# Side-chain replacements in an antibody Fv designed against RsfS

The starting design is an antibody Fv modelled against the ribosomal silencing factor RsfS from Eubacteriales. All structures and binding outcomes described here are computed, and none comes from a measurement.

Target sequence: MELNDRQIVELACKTLAEKKAVDIKIIEVVGMTDITDYFIVCSGRSMPQVKALCENLEEKMEENGVFARRKEGAETGRWIVIDYLNVVVHIFHHETREFYQLDKLWNNGNNVVDYGE

Starting design: VH: EVQLVQSGPELKKPGASVKVSCKASGYLSRYTFINWVRQAPGQGLEWMGWILVGNHQPTYADDFKGRFVFSLDTSVSTAYLQISSLKAEDTAVYYCERVPPEPNWGQGTLVTVSS VL: DIQVTQSPSSLSASVGDRVTITCITSTDEDAIVNWYQQKPGKVPKLLISGPELNEPGVPSRFSGSGSGTDFTLTISSLQPEDVATYYCLQGGGQPATFGQGTKVEIK

Here is the predicted structure of the unmutated complex.
């Protein structure tokens, strides 16, 4: 009954897209680090939307038996990290994403996919 | 909140080496990176670079390529700055900074290099 | 060579004055800046993320604005506790670069 990593990625991306997250990217980092297998990176248009994306994602994941090991940054809505073990979700305010360009740091040229929904 | 506690002040002679530590009070977040920033006495802030914690990958500003080395020991939640072949112009306060999501600054480490 | 130039280098103003600090980046691309405050004898702190997002606990008299290469930090009514040096940090590319700082004092 447990979701596999691909199913978790799909559930997270679908939920974020339904809630109007912007520029959702999936980054496969297997072999690049030992902290996780996938990053999901997306943006919200405002700090309240970033917080709402986090809340909605957590609710949907918990309905499917998936629980965060760790969450950082939720109180500000500037940059929230949600750790689902083999999948780590980054929800940014769009300006913070542009400042730090975290997805550029993990991009190896062949490991980034735009989520099309 | 997570605090960053840096090692104490250092007094060194030219040509020596120094290793500054920056310890997180909880765990060192592996999802982001740690900045290093220098401030010479009476001067402004200089961005030295950062280290990506998840894969230990450092990036250095041009002026800090060479004698400056960033590293991590995640088993003790600590970032390090090592400076080799110290020069008098390396005299400064060295800060570590944890960036968002939960930003904080270390208290700074004064390194004094004098003959 | 990336340059970030702040204006003015220093200023002295009365309590209650509106203070404006500018930060001009030398890049051809749209830059994003953060603003930092360093009070005398203290460590720096992040004041504003991106051009306009106040960090938690930052009074509403502080505001950031700007786009492209021109960015502004405004203190709408200067208070005694705002005596500090203010720095912009240009991001959005690597390496990042601090402006030289703007020292703000009370007359």
């Amino acid at each position: 009954m447990e979701l596999n990593d691909r199913q978790i990625v799909e559930l997270a991306c679908k939920t974020l897209a339904e809630k109007k997250a912007v520029d959702i990217k999936i980054i496969e980092v297997v072999g690049m680090t030992d902290i996780t297998d996938y990053f999901i990176v997306c943006s919200g248009r405002s700090m309240p939307q970033v917080k709402a994306l986090c809340e909605n994602l957590e609710e949907k994941m918990e309905e499917n038996g998936v629980f965060a090991r760790r969450k950082e940054g939720a109180e500000t809505g500037r940059w929230i990290v949600i750790d689902y073990l083999n999948v780590v979700v980054h929800i940014f305010h769009h300006e913070t994403r542009e400042f730090y360009q975290l997805d550029k740091l993990w991009n190896n040229g062949n490991n980034v996919v735009d989520y099309g929904e | 909140e997570v605090q960053l506690v840096q090692s104490g002040p250092e007094l060194k002679k030219p040509g020596a080496s120094v290793k500054v530590s920056c310890k997180a009070s909880g765990y060192l977040s592996r999802y982001t990176f740690i900045n290093w920033v220098r401030q010479a006495p009476g001067q402004g802030l200089e961005w030295m670079g950062w280290i990506l914690v998840g894969n230990h990958q450092p990036t250095y500003a041009d002026d800090f390529k060479g004698r400056f080395v960033f590293s991590l020991d995640t088993s003790v939640s600590t970032a390090y700055l090592q400076i080799s072949s110290l020069k008098a112009e390396d005299t400064a306060v060295y800060y570590c900074e944890r960036v968002p999501p939960e930003p904080n600054w270390g208290q700074g480490t004064l390194v004094t290099v004098s003959s | 060579d990336i340059q970030v130039t702040q204006s003015p280098s220093s200023l002295s103003a009365s309590v209650g004055d509106r203070v404006t600090i500018t930060c001009i980046t030398s890049t051809d691309e749209d830059a994003i800046v953060n603003w930092y405050q360093q009070k005398p004898g203290k460590v720096p702190k992040l004041l504003i993320s991106g051009p306009e997002l106040n960090e938690p606990g930052v009074p509403s008299r502080f505001s950031g604005s700007g786009s492209g290469t021109d960015f502004t930090l405004t203190i709408s009514s200067l208070q005694p506790e705002d005596v500090a040096t203010y720095y912009c940090l240009q991001g959005g590319g690597q390496p990042a670069t601090f402006g030289q700082g703007t020292k703000v004092e009370i007359k």

The prefixes H: and L: mark the binder's heavy and light chains, and unprefixed residues belong to the target. Numbering runs sequentially along each chain rather than following an antibody scheme.

CDR-H1 and CDR-H3 lie against target strands bearing Arg70, Glu72, Trp79, Val81 and Asp83, while CDR-H2 meets the helical residues Leu105 and Trp106. The light chain surrounds Phe99, on another helical stretch, and reaches the loop residue Arg78. Each round modifies the current lead, the best design so far, and is compared with it.

## Round 1: H:Tyr31→Phe, L:Glu52→Arg and L:Gly91→Asn

H:Tyr31 lies against Glu72, Val81, Asp83 and Val88 and hydrogen-bonds to Asp83. L:Glu52 sits near the like-charged Glu95, and L:Gly91 grazes Phe99. With all three replaced, the design scores far below the current lead.

No reliable pose emerges, so the new contacts are unknown. Phenylalanine lacks the hydroxyl suited to Asp83, and asparagine may crowd a position where glycine fits, but no single replacement can be blamed.

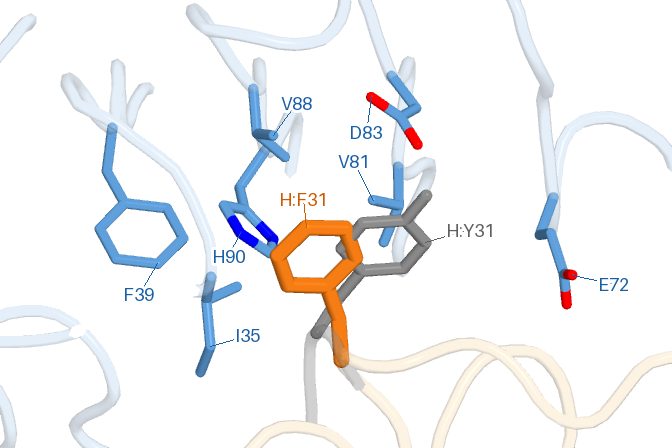
H:Tyr31→Phe near Glu72, Val81, Asp83 and Val88, with the old side chain gray, the new one orange and target residues blue. Dashes in these pictures mark polar contacts in a single prediction; the text follows the consensus of the predictions, so the two can differ.

## Round 2: H:Thr32→Ala, L:Pro56→Asp and L:Gly92→Tyr

H:Thr32 touches Trp79, L:Pro56 rests on Thr76, and L:Gly92 makes backbone hydrogen bonds to Phe99 and Gln101. The variant scores below the current lead.

H:Ala32 has no stable contact, and L:Asp56 only brushes Arg78. L:Tyr92 keeps the bond to Phe99 and leans on Phe99 and Tyr100, but loses the bond to Gln101. Heavy-chain contacts with Thr33, Tyr100 and Leu105 also disappear, suggesting that the replacements together shift the pose.

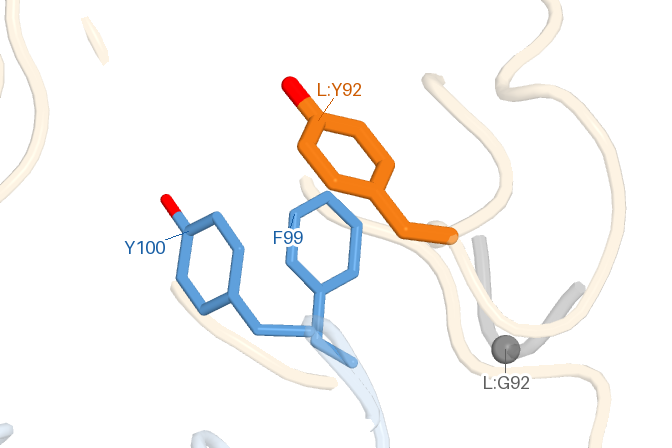
L:Gly92→Tyr beside Phe99 and Tyr100, with the old binder superposed on the new pose.

## Round 3: H:Gln57→Arg

H:Gln57, in CDR-H2, makes no lasting contact with the target. Arginine here scores far below the current lead.

The new side chain also stays off the target, and the contacts do not explain the drop.

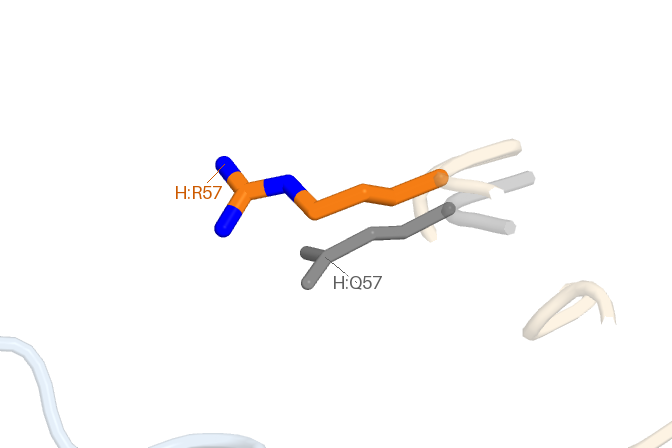
H:Gln57→Arg, with no target residue near enough to be drawn.

## Round 4: L:Glu55→Gln

L:Glu55, in CDR-L2, forms a salt bridge with Arg78. Its neutral counterpart scores far below the current lead.

Glutamine still touches Arg78 and hydrogen-bonds to it, while several heavy-chain contacts rearrange. Because the two side chains are nearly the same shape, the negative charge is probably what matters here.

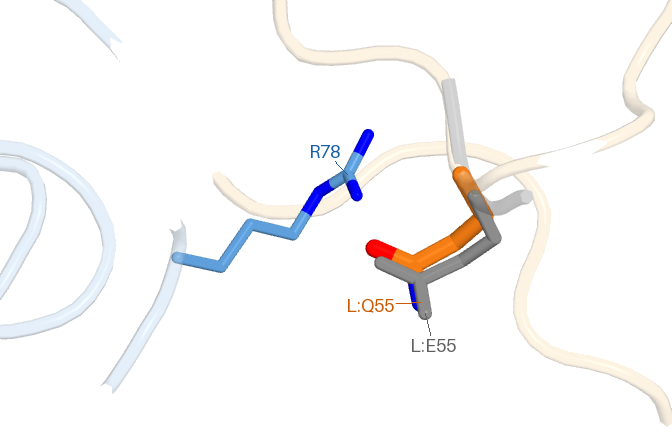
L:Glu55→Gln next to Arg78.

## Round 5: H:Tyr27→Asn, H:Tyr31→Trp and H:Trp50→Asn

H:Tyr27 rests on Arg70, H:Tyr31 lies across the strands and bonds to Asp83, and H:Trp50 covers Leu105. Replacing these three aromatics gives a design that scores far below the current lead.

Neither asparagine holds a contact. H:Trp31 spreads further, reaching Arg70 and His90, and hydrogen-bonds to Glu72 instead of Asp83. The wider footprint apparently does not offset the losses, although the individual effects cannot be separated.

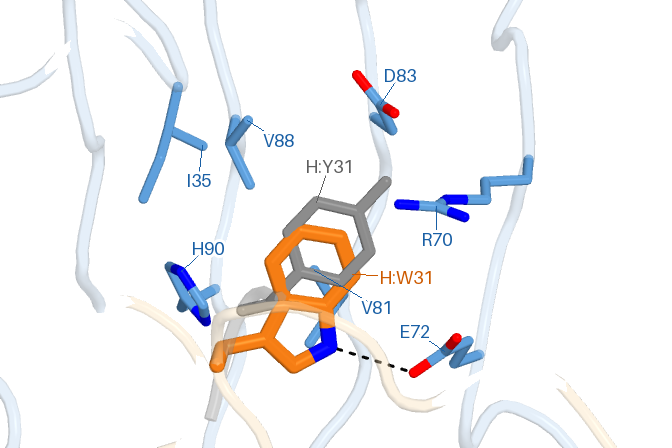
H:Tyr31→Trp among Arg70, Glu72, Val81, Asp83, Val88 and His90.

## Round 6: L:Asn54→Leu

L:Asn54, in CDR-L2, has no persistent target contact. The leucine variant scores below the current lead.

Leucine finds no partner either. The contact between H:Thr32 and Trp79 is lost on the other chain, but nothing local accounts for the result.

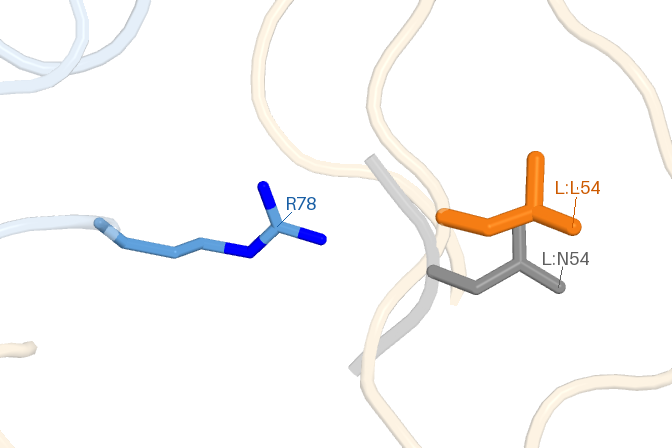
L:Asn54→Leu in the vicinity of Arg78.

## Round 7: H:Gly54→Ala

H:Gly54, in CDR-H2, hydrogen-bonds to Thr33 through its backbone. With alanine, the design scores about level with the current lead and is not adopted.

The bond survives and the added methyl group meets Ile35 and Trp106, while H:Trp50 loses Leu105. There seems to be room for a small nonpolar group, with gain and loss perhaps cancelling.

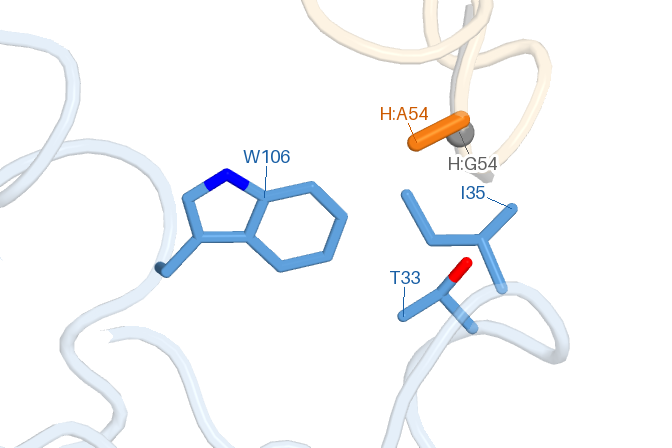
H:Gly54→Ala beside Thr33, Ile35 and Trp106.

## Round 8: L:Pro51→Thr

L:Pro51, in CDR-L2, sits against Glu95. The threonine variant scores above the current lead and takes its place.

Threonine itself has no steady contact. Instead, L:Ile32 and L:Glu52 now touch Glu95 and the L:Asn54 backbone bonds to Arg78, while H:Pro100 loses Arg78 and L:Pro56 loses Thr76. Removing proline's backbone constraint may let the loop settle more favorably.

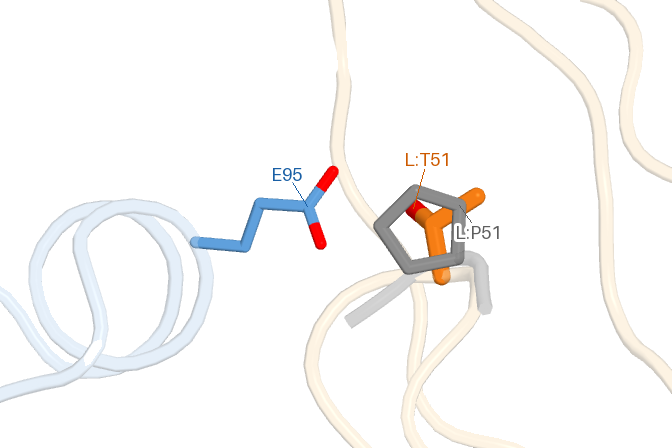
L:Pro51→Thr near Glu95.

## Round 9: L:Asn54→Leu alongside L:Thr51

In the current lead, L:Asn54 makes a backbone hydrogen bond to Arg78. This time leucine scores roughly the same, and asparagine stays.

The bond persists, as is reasonable for one that needs no side chain. Comparison with round 6 suggests that the effect of this replacement depends on the surrounding loop.

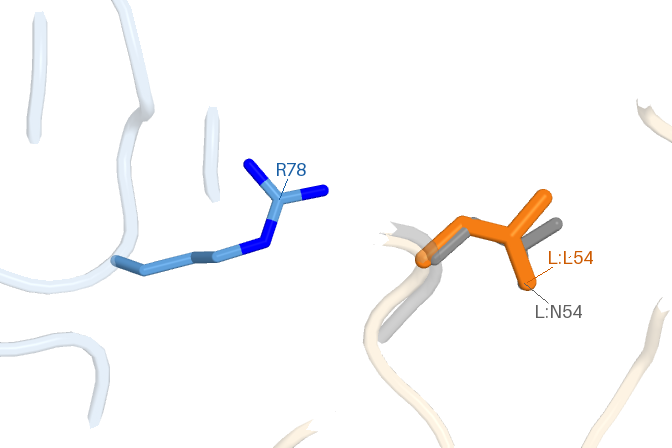
L:Asn54→Leu beside Arg78.

## Round 10: H:Pro100→Phe

H:Pro100, in CDR-H3, contacts the target's Trp79 and Tyr100. Phenylalanine scores above the current lead and is carried forward.

The ring lies over Glu72, Gly73, Trp79 and Val81. H:Tyr31 gains Ile35 and His90 but lets go of Asp83, H:Trp50 gains Tyr100, and H:Thr32 loses Trp79. A broad aromatic side chain probably covers the nonpolar surface around Trp79 and Val81 more fully than proline can.

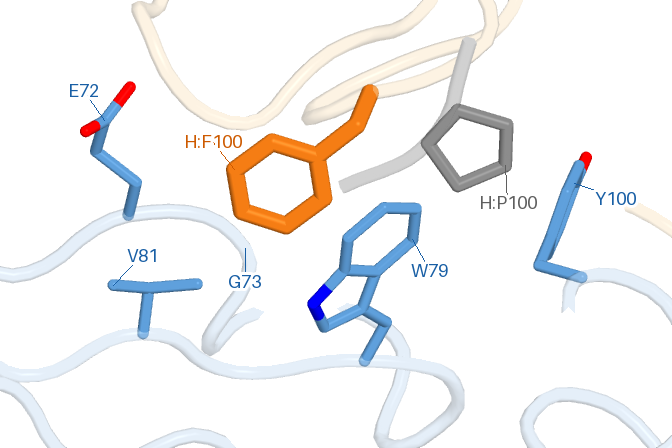
H:Pro100→Phe with the target's Glu72, Gly73, Trp79, Val81 and Tyr100.

## Round 11: H:Arg30→Ile

H:Arg30 now touches Ile35 and forms a salt bridge with Asp83, but also lies near the like-charged Arg69. Isoleucine scores on a par with the current lead, which keeps arginine.

The Ile35 contact remains, although H:Tyr31 loses Ile35 and Glu72. Giving up the salt bridge may be balanced by relief of the repulsion from Arg69.

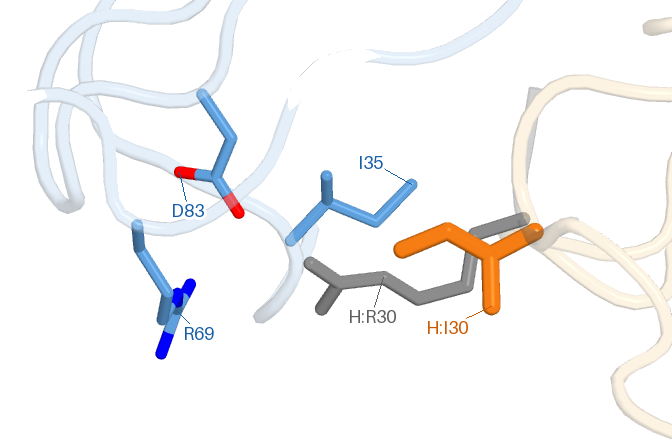
H:Arg30→Ile near Ile35, Arg69 and Asp83.

## Round 12: H:Phe33→Leu, H:Gly54→Ala and L:Gly93→Asn

H:Phe33 contacts Tyr100, Leu102 and Leu105. H:Gly54 now only skims Thr33, Ile35 and Trp106, and L:Gly93 grazes Gln101. The combination scores above the current lead, and all three replacements are retained.

H:Leu33 keeps only Tyr100, and L:Asn93 has no stable contact. H:Ala54 bonds to Thr33 through its backbone and nestles against Ile35 and Trp106. H:Tyr27 gains a hydrogen bond to Glu72, and H:Tyr31 recovers its bond to Asp83. The heavy chain may be seated better overall, but the credit cannot be divided, and alanine alone made no clear difference in round 7.

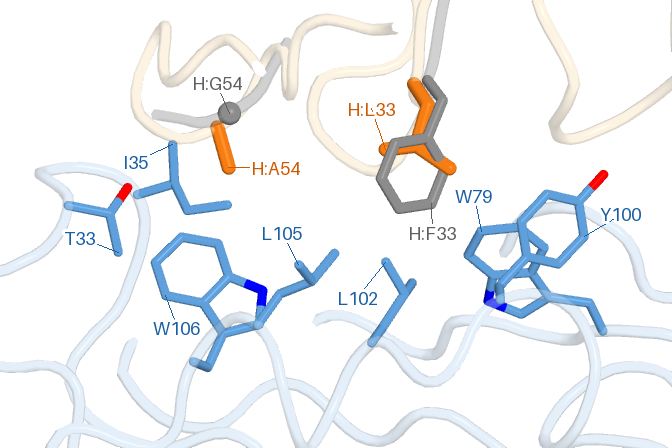
H:Gly54→Ala and H:Phe33→Leu with Thr33, Ile35, Tyr100, Leu102, Leu105 and Trp106.

## Round 13: H:Tyr27→Gly

H:Tyr27 lies against Arg70 and Glu72 and hydrogen-bonds to the latter. Without this side chain, the design scores about even with the current lead, and tyrosine is kept.

Glycine makes none of those contacts. They therefore seem to contribute little to predicted binding, perhaps because other binder residues also engage Glu72.

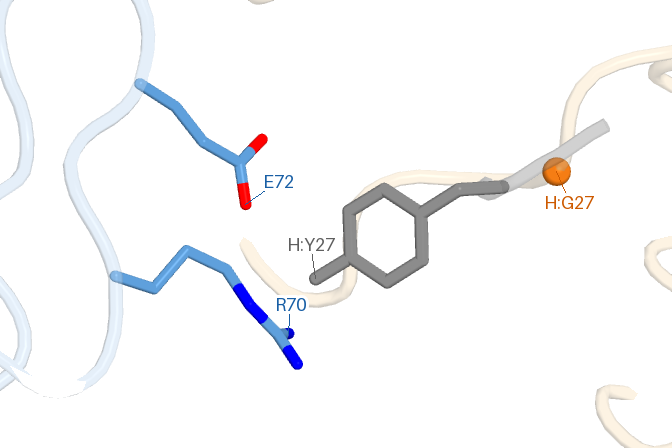
H:Tyr27→Gly beside Arg70 and Glu72.

## Round 14: H:Leu33→Asp

H:Leu33, in CDR-H1, rests on Tyr100. Aspartate at this position scores below the current lead.

It holds no target contact, and the neighboring contact of H:Trp50 with Tyr100 vanishes, as do more distant ones with Glu72 and Glu95. A short, charged side chain is probably ill suited to this hydrophobic region.

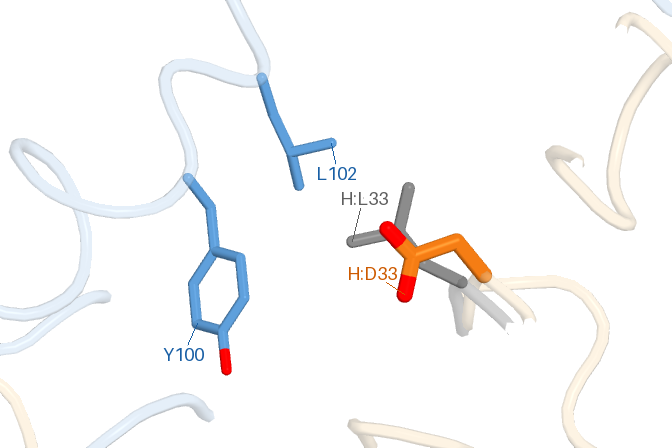
H:Leu33→Asp near Tyr100 and Leu102.

## Round 15: H:Leu52→Ile, H:Phe100→Ser and L:Asn54→Leu

H:Leu52 touches Leu105 and Trp106, H:Phe100 spans Glu72, Gly73, Trp79 and Val81, and L:Asn54 bonds to Arg78 through its backbone. Together, the replacements score far below the current lead.

H:Ile52 retains only Leu105, H:Ser100 retains only Trp79, and L:Leu54 loses the Arg78 bond. H:Leu33 also parts from Tyr100. Given round 10, removal of the aromatic ring is a plausible contributor, though it is not isolated here.

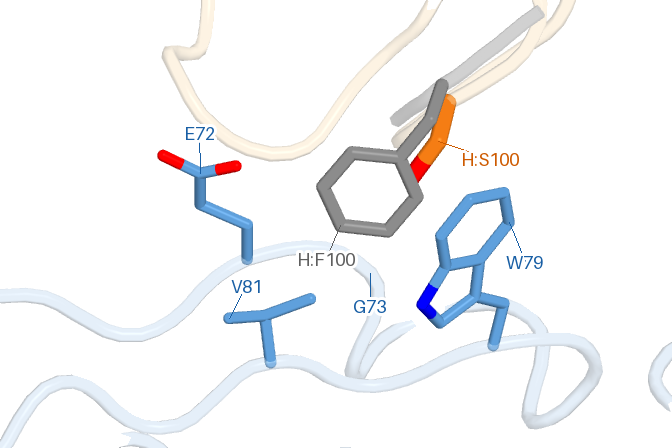
H:Phe100→Ser with Glu72, Gly73, Trp79 and Val81.

## Round 16: H:Leu33→Ser, L:Leu53→Phe and L:Leu89→Ile

H:Leu33 contacts Tyr100, L:Leu53 meets Met47, Arg78 and His93, and L:Leu89 sits against Phe99. The resulting design scores below the current lead.

H:Ser33 makes no lasting contact, L:Phe53 keeps Met47 and His93 but not Arg78, and L:Ile89 scarcely reaches Phe99. Each position loses some contact, so the cost may be shared. The outcome is consistent with round 14, where H:33 also became short and polar.

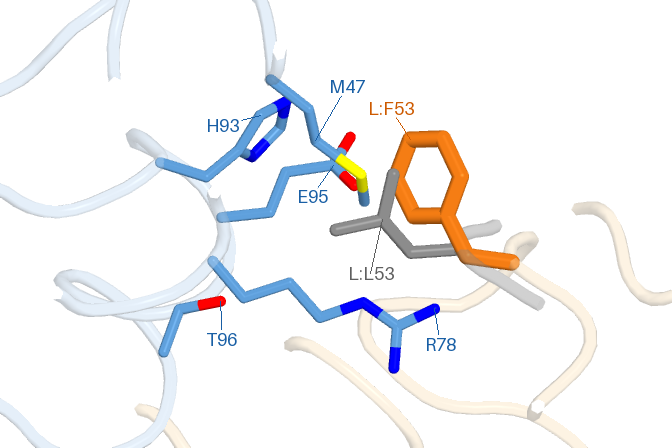
L:Leu53→Phe near Met47, Arg78, His93 and Glu95.

## The final design

The best design is the one from round 12, carrying H:Phe33→Leu, H:Gly54→Ala, H:Pro100→Phe, L:Pro51→Thr and L:Gly93→Asn. It scores far above the starting design, and its interface is predicted with confidence.

Final design: VH: EVQLVQSGPELKKPGASVKVSCKASGYLSRYTLINWVRQAPGQGLEWMGWILVANHQPTYADDFKGRFVFSLDTSVSTAYLQISSLKAEDTAVYYCERVFPEPNWGQGTLVTVSS VL: DIQVTQSPSSLSASVGDRVTITCITSTDEDAIVNWYQQKPGKVPKLLISGTELNEPGVPSRFSGSGSGTDFTLTISSLQPEDVATYYCLQGGNQPATFGQGTKVEIK

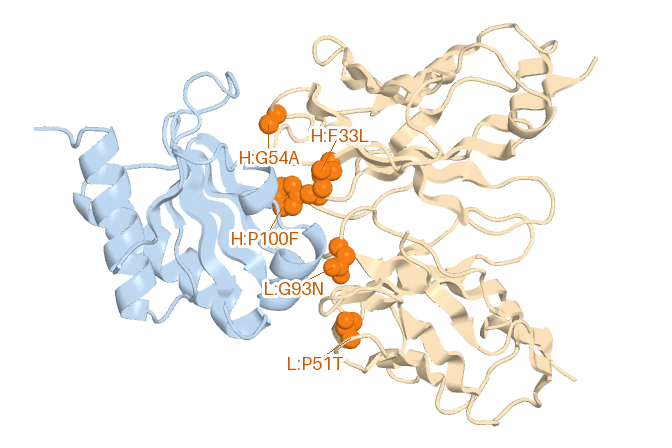
The final complex, with the target pale blue, the binder pale orange and side chains that differ from the start as orange spheres.

## What the predictions favor against RsfS

The clearest preferences are for an aromatic ring at H:100, covering Trp79 and Val81, and a negative charge at L:55, paired with Arg78. Threonine is favored over proline at L:51, apparently through its effect on neighboring residues. H:33 suits a hydrophobic side chain such as leucine against Tyr100.

Other preferences rest on combined replacements and are less certain. These include tyrosine at H:31 facing Asp83, tryptophan at H:50 and leucine at H:52 near Leu105, leucines at L:53 and L:89, and glycine at L:92 beside Phe99. H:54 accepts glycine or alanine, while the side chains of H:Tyr27 and H:Arg30 appear replaceable despite their contacts.

The predictions argue against neutralizing L:55, placing short polar residues at H:33, shrinking H:100 and introducing arginine at H:57. Overall, they favor nonpolar cover for the target's aromatic and aliphatic patches, with the salt bridge to Arg78 intact.